Q: The target is a T9SS type A sorting domain-containing protein from Chitinophagaceae.

Target sequence: MKYFYKILLLFFVFCCINANSYASNDGVFPDKIIRLVQCYPNPAVASINFEIPIQTEKSYILSIYNFIGKKVDEMRLNNGRTTVQLDNYFRGLYVYQVRDKQGELIESGKFQVIR

Starting binder sequence: SVSEDRVWAFFVLKPEAIAMVRRHAAESRDPRMPRNLRNFMRAMRRLDRLNQRLARLRAAGPGSRRARRAIRRVERKILVARDVLGRANRAVMG

This is the structural model for those sequences.
């Protein structure tokens, strides 16, 4: 699937760039990844945190989608911890995207909600 | 609306979502679960086809008026298909 391959390649490249610094051989070691946002706990029950541990004055927009493709939340992230209450979330898989104010995708990730 | 991010989210999560639902269904003693799983898979395949069609239409480059109409038509079908899948997912997962 040509278009599906292109979408997967863009997402894969973004995640792998965070894991792959310069060469594809280096990109498979998660402990080398410098992530802007730390997302925990995963899986989550009552709440989940999105934390920017580095010192920065920049703010970002977090968007959360369920696996069906519905946006379930959108909020601002600043330096430090932002806690999302999961009361309205169904159990299942979610993906998030972190964008700057210009709309550029900076980072993405996945998490699971369990009950 | 059916933005590229929402289509991307579906493609990224689809394999794990299917695996999770199948595991849950296999562990269930609910006599309705085989039917509920069939309904889920049908809804998933429908949404998958529509998302792939939308992706192909968007990849075709700068759109004519006819191409934009085809995109809007598929987007409306996707909204309906998402609702169906959501209900089917709830029937399996609770």
């Amino acid at each position: 699937m040509k278009y599906f391959y292109k979408i997967l390649l863009l997402f894969f490249v973004f995640c792998c760039i965070n894991a792959n610094s310069y060469a594809s051989n280096d990109g498979v070691f998660p402990d080398k990844i410098i992530r802007l946002v730390q997302c925990y706990p995963n899986p989550a029950v009552a709440s989940i945190n999105f934390e920017i541990p580095i010192q920065t004055e920049k703010s970002y927009i977090l968007s959360i989608y369920n696996f069906i493709g519905k946006k379930v939340d959108e909020m601002r992230l600043n330096n430090g911890r932002t806690t999302v209450q999961l009361d309205n979330y169904f159990r299942g898989l979610y993906v998030y995207q972190v964008r700057d104010k210009q709309g550029e995708l900076i980072e993405s990730g996945k998490f699971q909600v369990i009950r | 609306s059916v933005s590229e991010d929402r289509v991307w989210a579906f493609f990224v999560l689809k394999p794990e979502a299917i695996a999770m639902v199948r595991r849950h269904a296999a562990e269930s003693r609910d006599p309705r679960m085989p039917r509920n799983l069939r309904n889920f898979m049908r809804a998933m395949r429908r949404l998958d086809r529509l998302n792939q069609r939308l992706a192909r239409l968007r990849a075709a480059g700068p759109g004519s008026r006819r191409a934009r109409r085809a995109i809007r038509r598929v987007e409306r079908k996707i909204l309906v298909a998402r609702d169906v899948l959501g209900r089917a997912n709830r029937a399996v997962m609770g």

A: All structures and binding outcomes here are computed, and none is measured.

Q: Does predicted binding survive changing binder Glu4 to Pro?

A: Yes, intact. Neither residue, in helix 1, holds a steady target contact, and proline is often tolerated near the start of a helix. Binder Met20 picks up target Gly92, but with no overall gain the starting design remains the baseline.

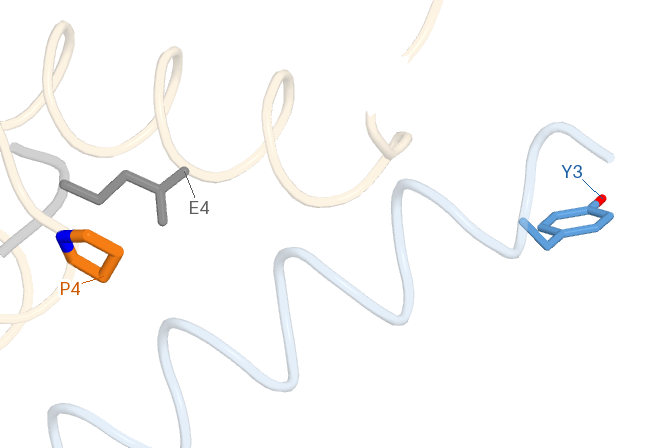
Glu4 to Pro near target Tyr3, with the old side chain gray, the new one orange and target residues blue, as in all close-ups. In every panel, a dashed line is a polar contact in that particular model; the text goes by what most predictions agree on, which may be fewer bonds.

Q: Is binder Leu85 to Phe enhancing, neutral or detrimental for predicted affinity?

A: Strongly detrimental. Leu85, in helix 3, rests against target Ile68, whereas the variant has no reliable docked position. Phenylalanine is also hydrophobic, but its rigid ring may be too bulky here.

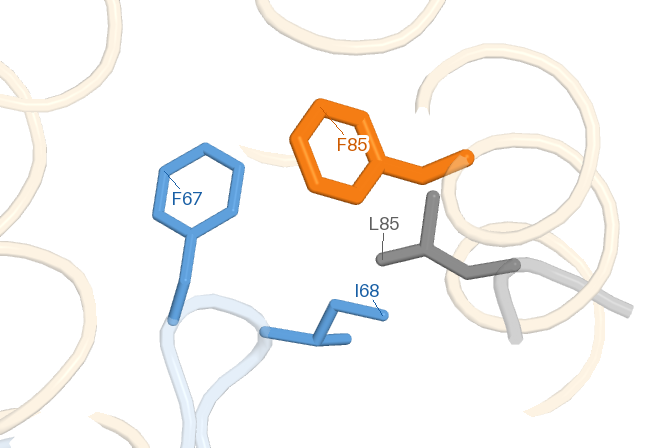
Leu85 to Phe, with target Phe67 and Ile68.

Q: Can a variant taking binder Trp8 to Ile out-bind the baseline in the predictions?

A: No, it falls short. Trp8, in helix 1, lies across target Val95, Gln97 and Ser108. With isoleucine the binder's placement becomes uncertain, perhaps because the smaller side chain cannot cover that surface.

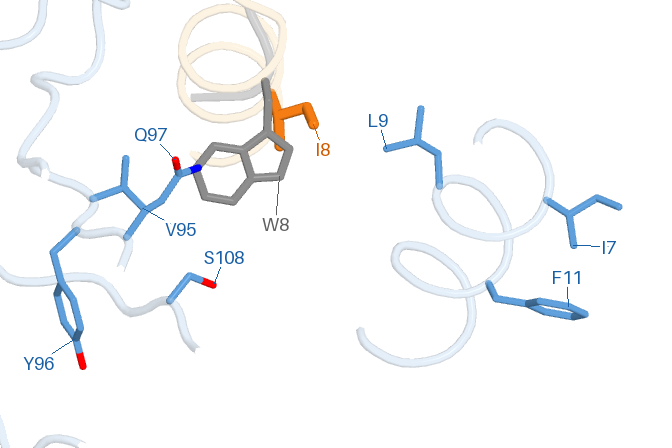
Trp8 to Ile, with target residues including Val95, Gln97 and Ser108.

Q: Does modelled binding hold up after binder Phe40 to Leu?

A: No, it weakens sharply. Phe40 reaches from helix 2 to target Phe67, and the leucine variant yields no dependable complex. Ring-to-ring packing probably matters, as may the volume phenylalanine fills.

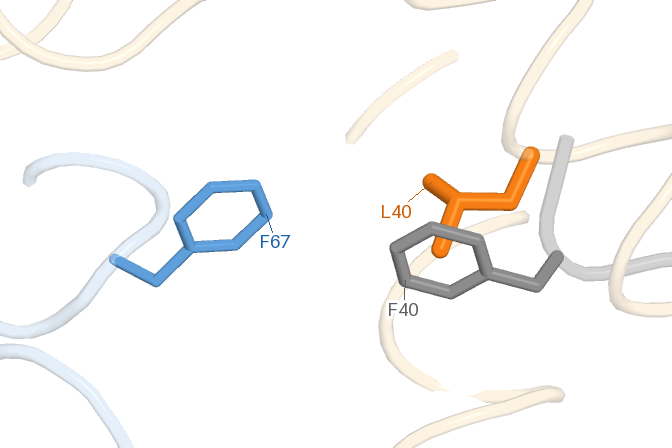
Phe40 to Leu, with target Phe67.

Q: How would you classify binder Leu85 to Glu for predicted affinity?

A: Highly detrimental. Leucine's contact with target Ile68 gives way to an uncertain docking. A charge is probably costly against this nonpolar residue. Together with the phenylalanine result, this suggests that both size and hydrophobicity count.

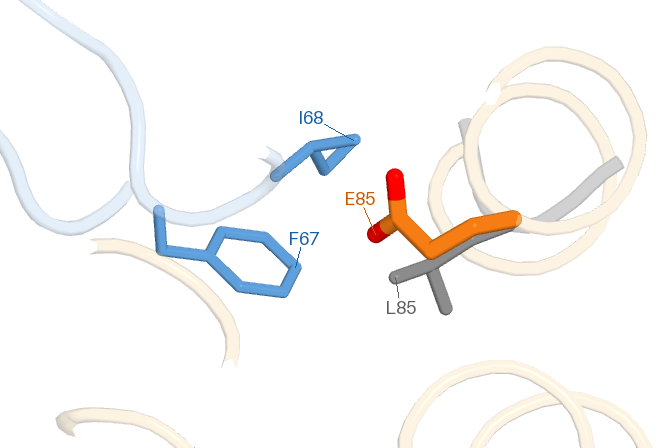
Leu85 to Glu, with the variant laid onto the earlier pose beside target Phe67 and Ile68.

Q: With binder Leu47 to Trp, is the variant expected to out-bind the baseline?

A: No, it falls far short. Leu47, in helix 2, only grazes target Ile68, and the variant cannot be placed with confidence. Tryptophan may crowd the interface or the binder's own helices.

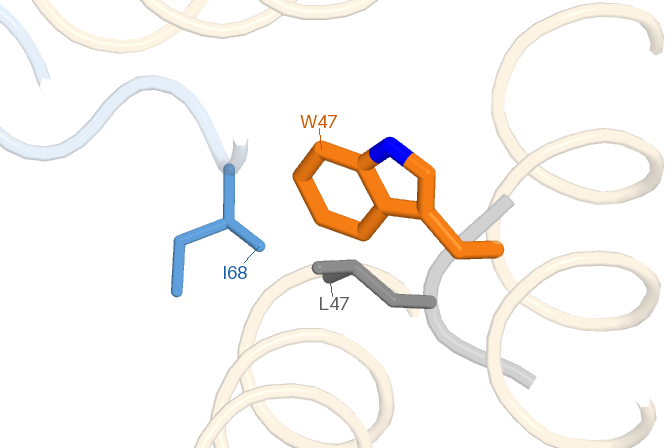
Leu47 to Trp, with target Ile68.

Q: Does predicted binding withstand binder Ala55 to Val?

A: Yes, and it improves, making this variant the baseline. Neither residue at this helix 2 position touches the target consistently. Elsewhere, binder Met20 gains target Gly92, and binder Asp5 loses its hydrogen bond to target Gln97. The Met20 contact also appears with Pro4, without benefit, so the contacts leave the gain unexplained.

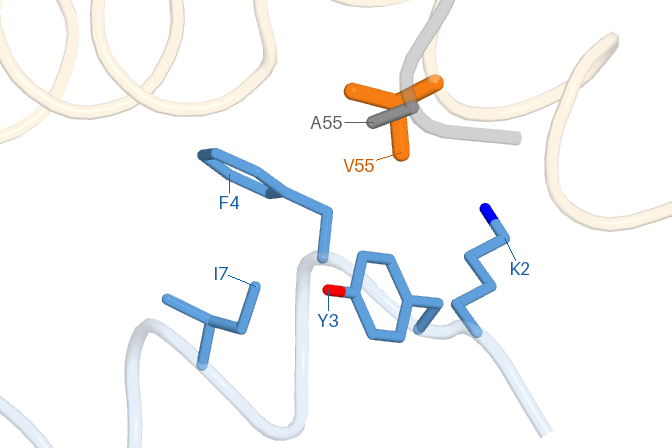
Ala55 to Val, with target Lys2, Tyr3, Phe4 and Ile7.

Q: Is binder His24 to Gln predicted to enhance affinity, leave it alone or reduce it?

A: It reduces it. Both residues hydrogen-bond from helix 1 to target Arg91. Histidine's ring may offer better geometry, but the contacts show no cause.

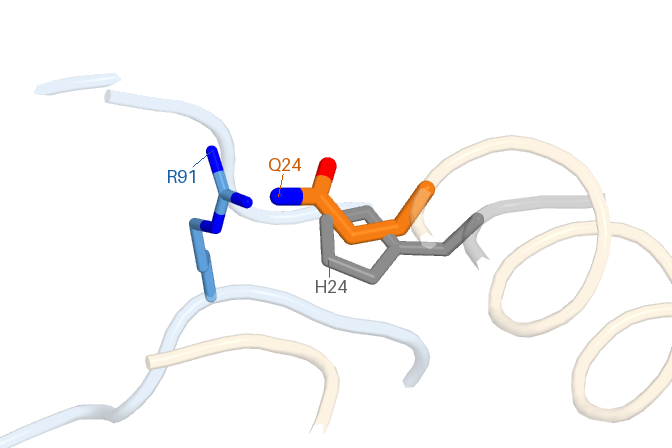
His24 to Gln, with target Arg91.

Q: Can changing binder Glu16 to Ile beat the baseline's modelled binding?

A: No, it trails by a wide margin. In the baseline, Glu16 of helix 1 forms a salt bridge with target Lys110. Isoleucine cannot pair with that charge, which plausibly explains why the variant finds no convincing binding position.

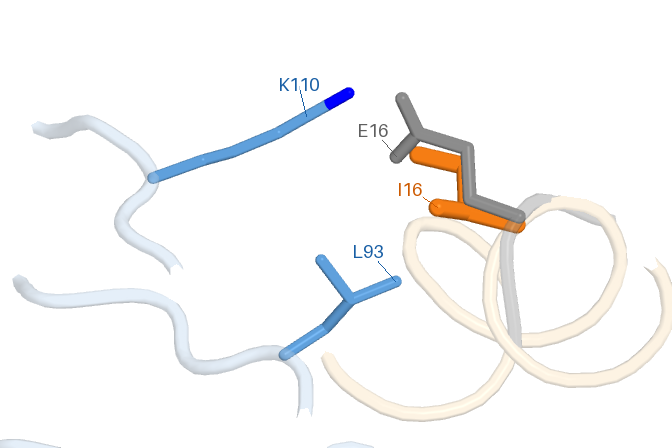
Glu16 to Ile, with the variant laid onto the earlier pose beside target Leu93 and Lys110.

Q: Does binding come through binder Asn89 to Tyr intact in the predictions?

A: Yes, and it strengthens. Asn89, in helix 3, touches target Phe67. Tyrosine keeps that contact, adds target Phe90 and hydrogen-bonds to the backbone of target Arg91. A ring with a polar tip seems well suited to aromatic neighbors beside accessible backbone. Tyr89 joins Val55 in the baseline.

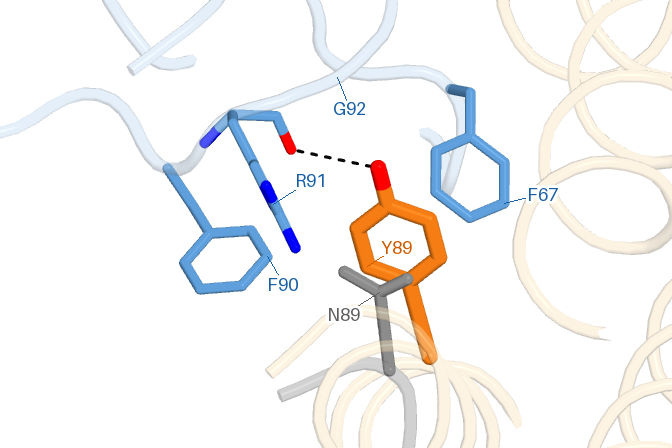
Asn89 to Tyr, with target Phe67, Phe90, Arg91 and Gly92.

Q: What is the predicted effect of binder Val21 to Ala on affinity?

A: Detrimental. Neither residue has a lasting target contact from this spot in helix 1. The cause may lie within the binder, where a smaller side chain could loosen the packing.

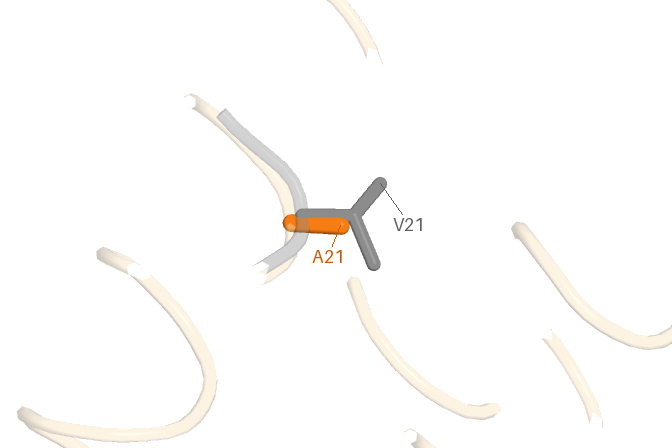
Val21 to Ala, with no target residue close enough to draw.

Q: Is a variant with binder Ala17 to Ser predicted to bind better than the baseline?

A: No, much worse. Ala17, in helix 1, sits against target Phe67, while serine only brushes that residue and target Leu93. Its hydroxyl is probably unwelcome in such a hydrophobic spot.

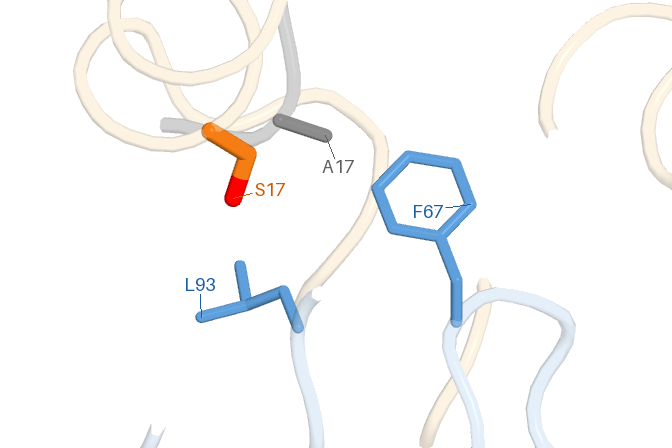
Ala17 to Ser, with the old binder laid onto the new pose beside target Phe67 and Leu93.

Q: Does computed binding survive binder Leu13 to Asn?

A: No, it weakens. Leu13, in helix 1, nestles among target Phe67, Leu93, Tyr94, Val95 and Lys110. Asparagine keeps no steady contact, and the binder shifts. Binder Val7 now meets target Tyr65, Gly69 and Val95, while binder Asp5 loses target Tyr65, Gln97 and its salt bridge to Arg99. Leucine appears to be a hydrophobic anchor that a polar amide cannot replace.

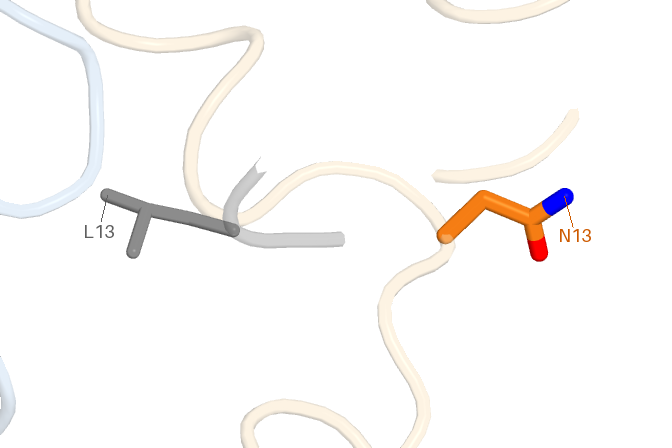
Leu13 to Asn, with the old binder laid onto the new pose and no target residue close enough to draw.

Q: Enhancing, neutral or detrimental: what is predicted for binder Arg82 to Tyr?

A: Severely detrimental. Arg82, in helix 3, lies along target Ile68 and Gly69, and tyrosine retains only Ile68. Binder Asp5 also loses target Gln97, and binder Arg6 loses target Tyr65. A stiff ring may fit this loop less well than a flexible chain, unsettling helix 1 too.

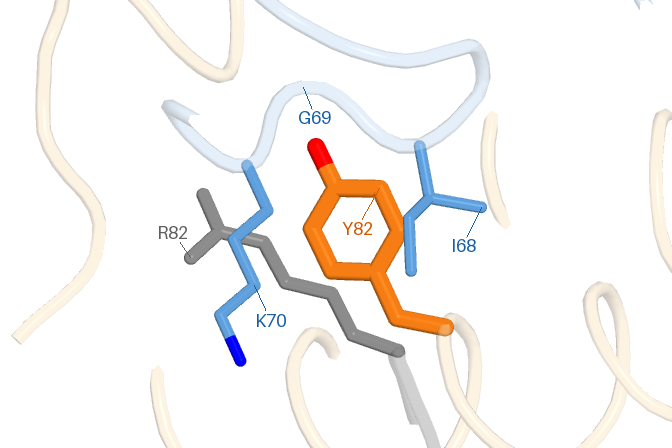
Arg82 to Tyr, with target Ile68, Gly69 and Lys70.

Q: Can the variant taking binder Arg6 to Glu out-bind the baseline, as modelled?

A: Yes, it can, by a large margin, and Glu6 is carried into the baseline. Both residues touch target Tyr65 and Gly69 from helix 1, and binder Arg82 even loses target Gly69, so added packing does not explain it. Charge may: target Lys70 and Lys71 are nearby and should favor glutamate over arginine, although no salt bridge appears.

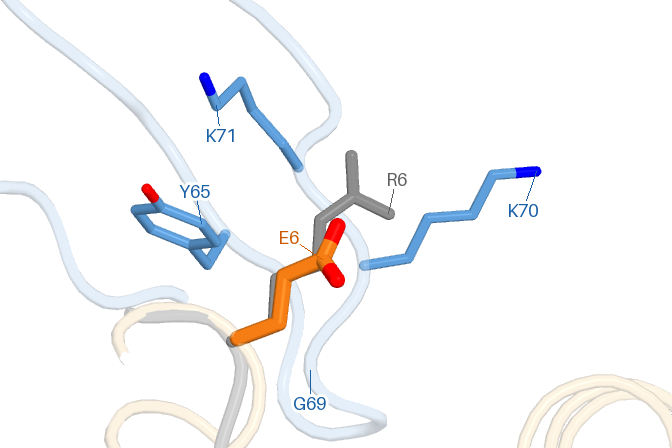
Arg6 to Glu, with target Tyr65, Gly69, Lys70 and Lys71.

Q: Does predicted binding stay intact with binder Ala9 to Leu?

A: No, it drops steeply. Ala9, in helix 1, meets target Tyr65. Leucine adds target Val95, and binder Glu6 gains target Lys70 and a hydrogen bond to the Lys71 backbone. However, binder Asp5 loses target Tyr65 and Gln97, and binder Leu13 loses target Tyr94. The larger side chain probably wedges the helix out of its close fit.

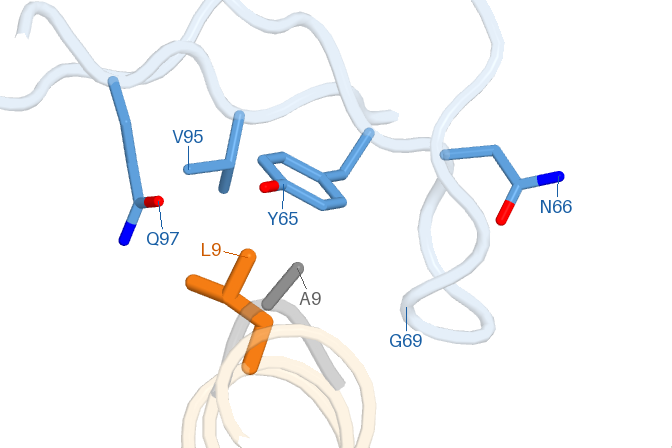
Ala9 to Leu, with target Tyr65, Asn66, Gly69, Val95 and Gln97.

Q: How does binder Glu6 to Trp classify for expected affinity?

A: Strongly detrimental. Tryptophan still touches target Tyr65 and Gly69, but binder Asp5 loses target Gln97 and binder Phe10 loses target Ile68. Bulk and the loss of negative charge could both contribute, consistent with glutamate also outdoing arginine here.

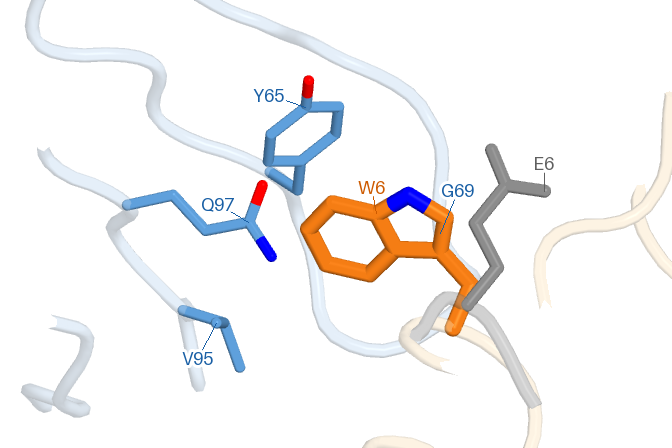
Glu6 to Trp, with the old binder laid onto the new pose beside target Tyr65, Gly69, Val95 and Gln97.

Q: Which design comes out best overall?

A: The one combining Ala55 to Val, Asn89 to Tyr and Arg6 to Glu. It is predicted to bind far better than the starting design, with a confidently modelled interface.

Final binder sequence: SVSEDEVWAFFVLKPEAIAMVRRHAAESRDPRMPRNLRNFMRAMRRLDRLNQRLVRLRAAGPGSRRARRAIRRVERKILVARDVLGRAYRAVMG

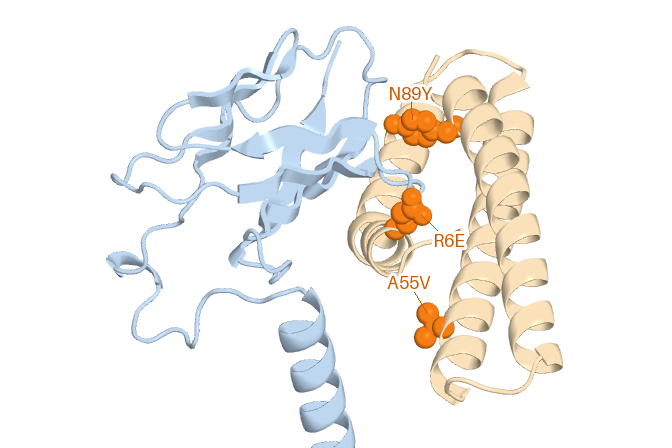
The whole final complex, with the target pale blue, the binder pale orange and side chains that differ from the start as orange spheres.

Q: What does this target want from a binder?

A: The predictions favor a close hydrophobic fit around target Phe67 and Ile68 and the neighboring strand bearing Leu93 and Val95. On the binder, that means leucine at 13 and 85, phenylalanine at 40 and small alanines at 9 and 17, supported by Phe10, Met20 and Met44, which go untested. Binder Tyr89 extends the interface to target Phe90 and the Arg91 backbone.

Around that core, they favor acidic binder residues: Glu16 against target Lys110, Asp5 against target Arg99, and Glu6 near target Lys70 and Lys71. Binder Arg82 suits the target loop better than tyrosine does. Binder Trp8, Val21, His24 and Val55 also outperform the alternatives tried, though none is a steady contact in the final model.

The predictions disfavor extra bulk at binder positions 6, 9, 47 and 85, polar side chains at 13, 17 and 85, and giving up the negative charge at 6 or 16.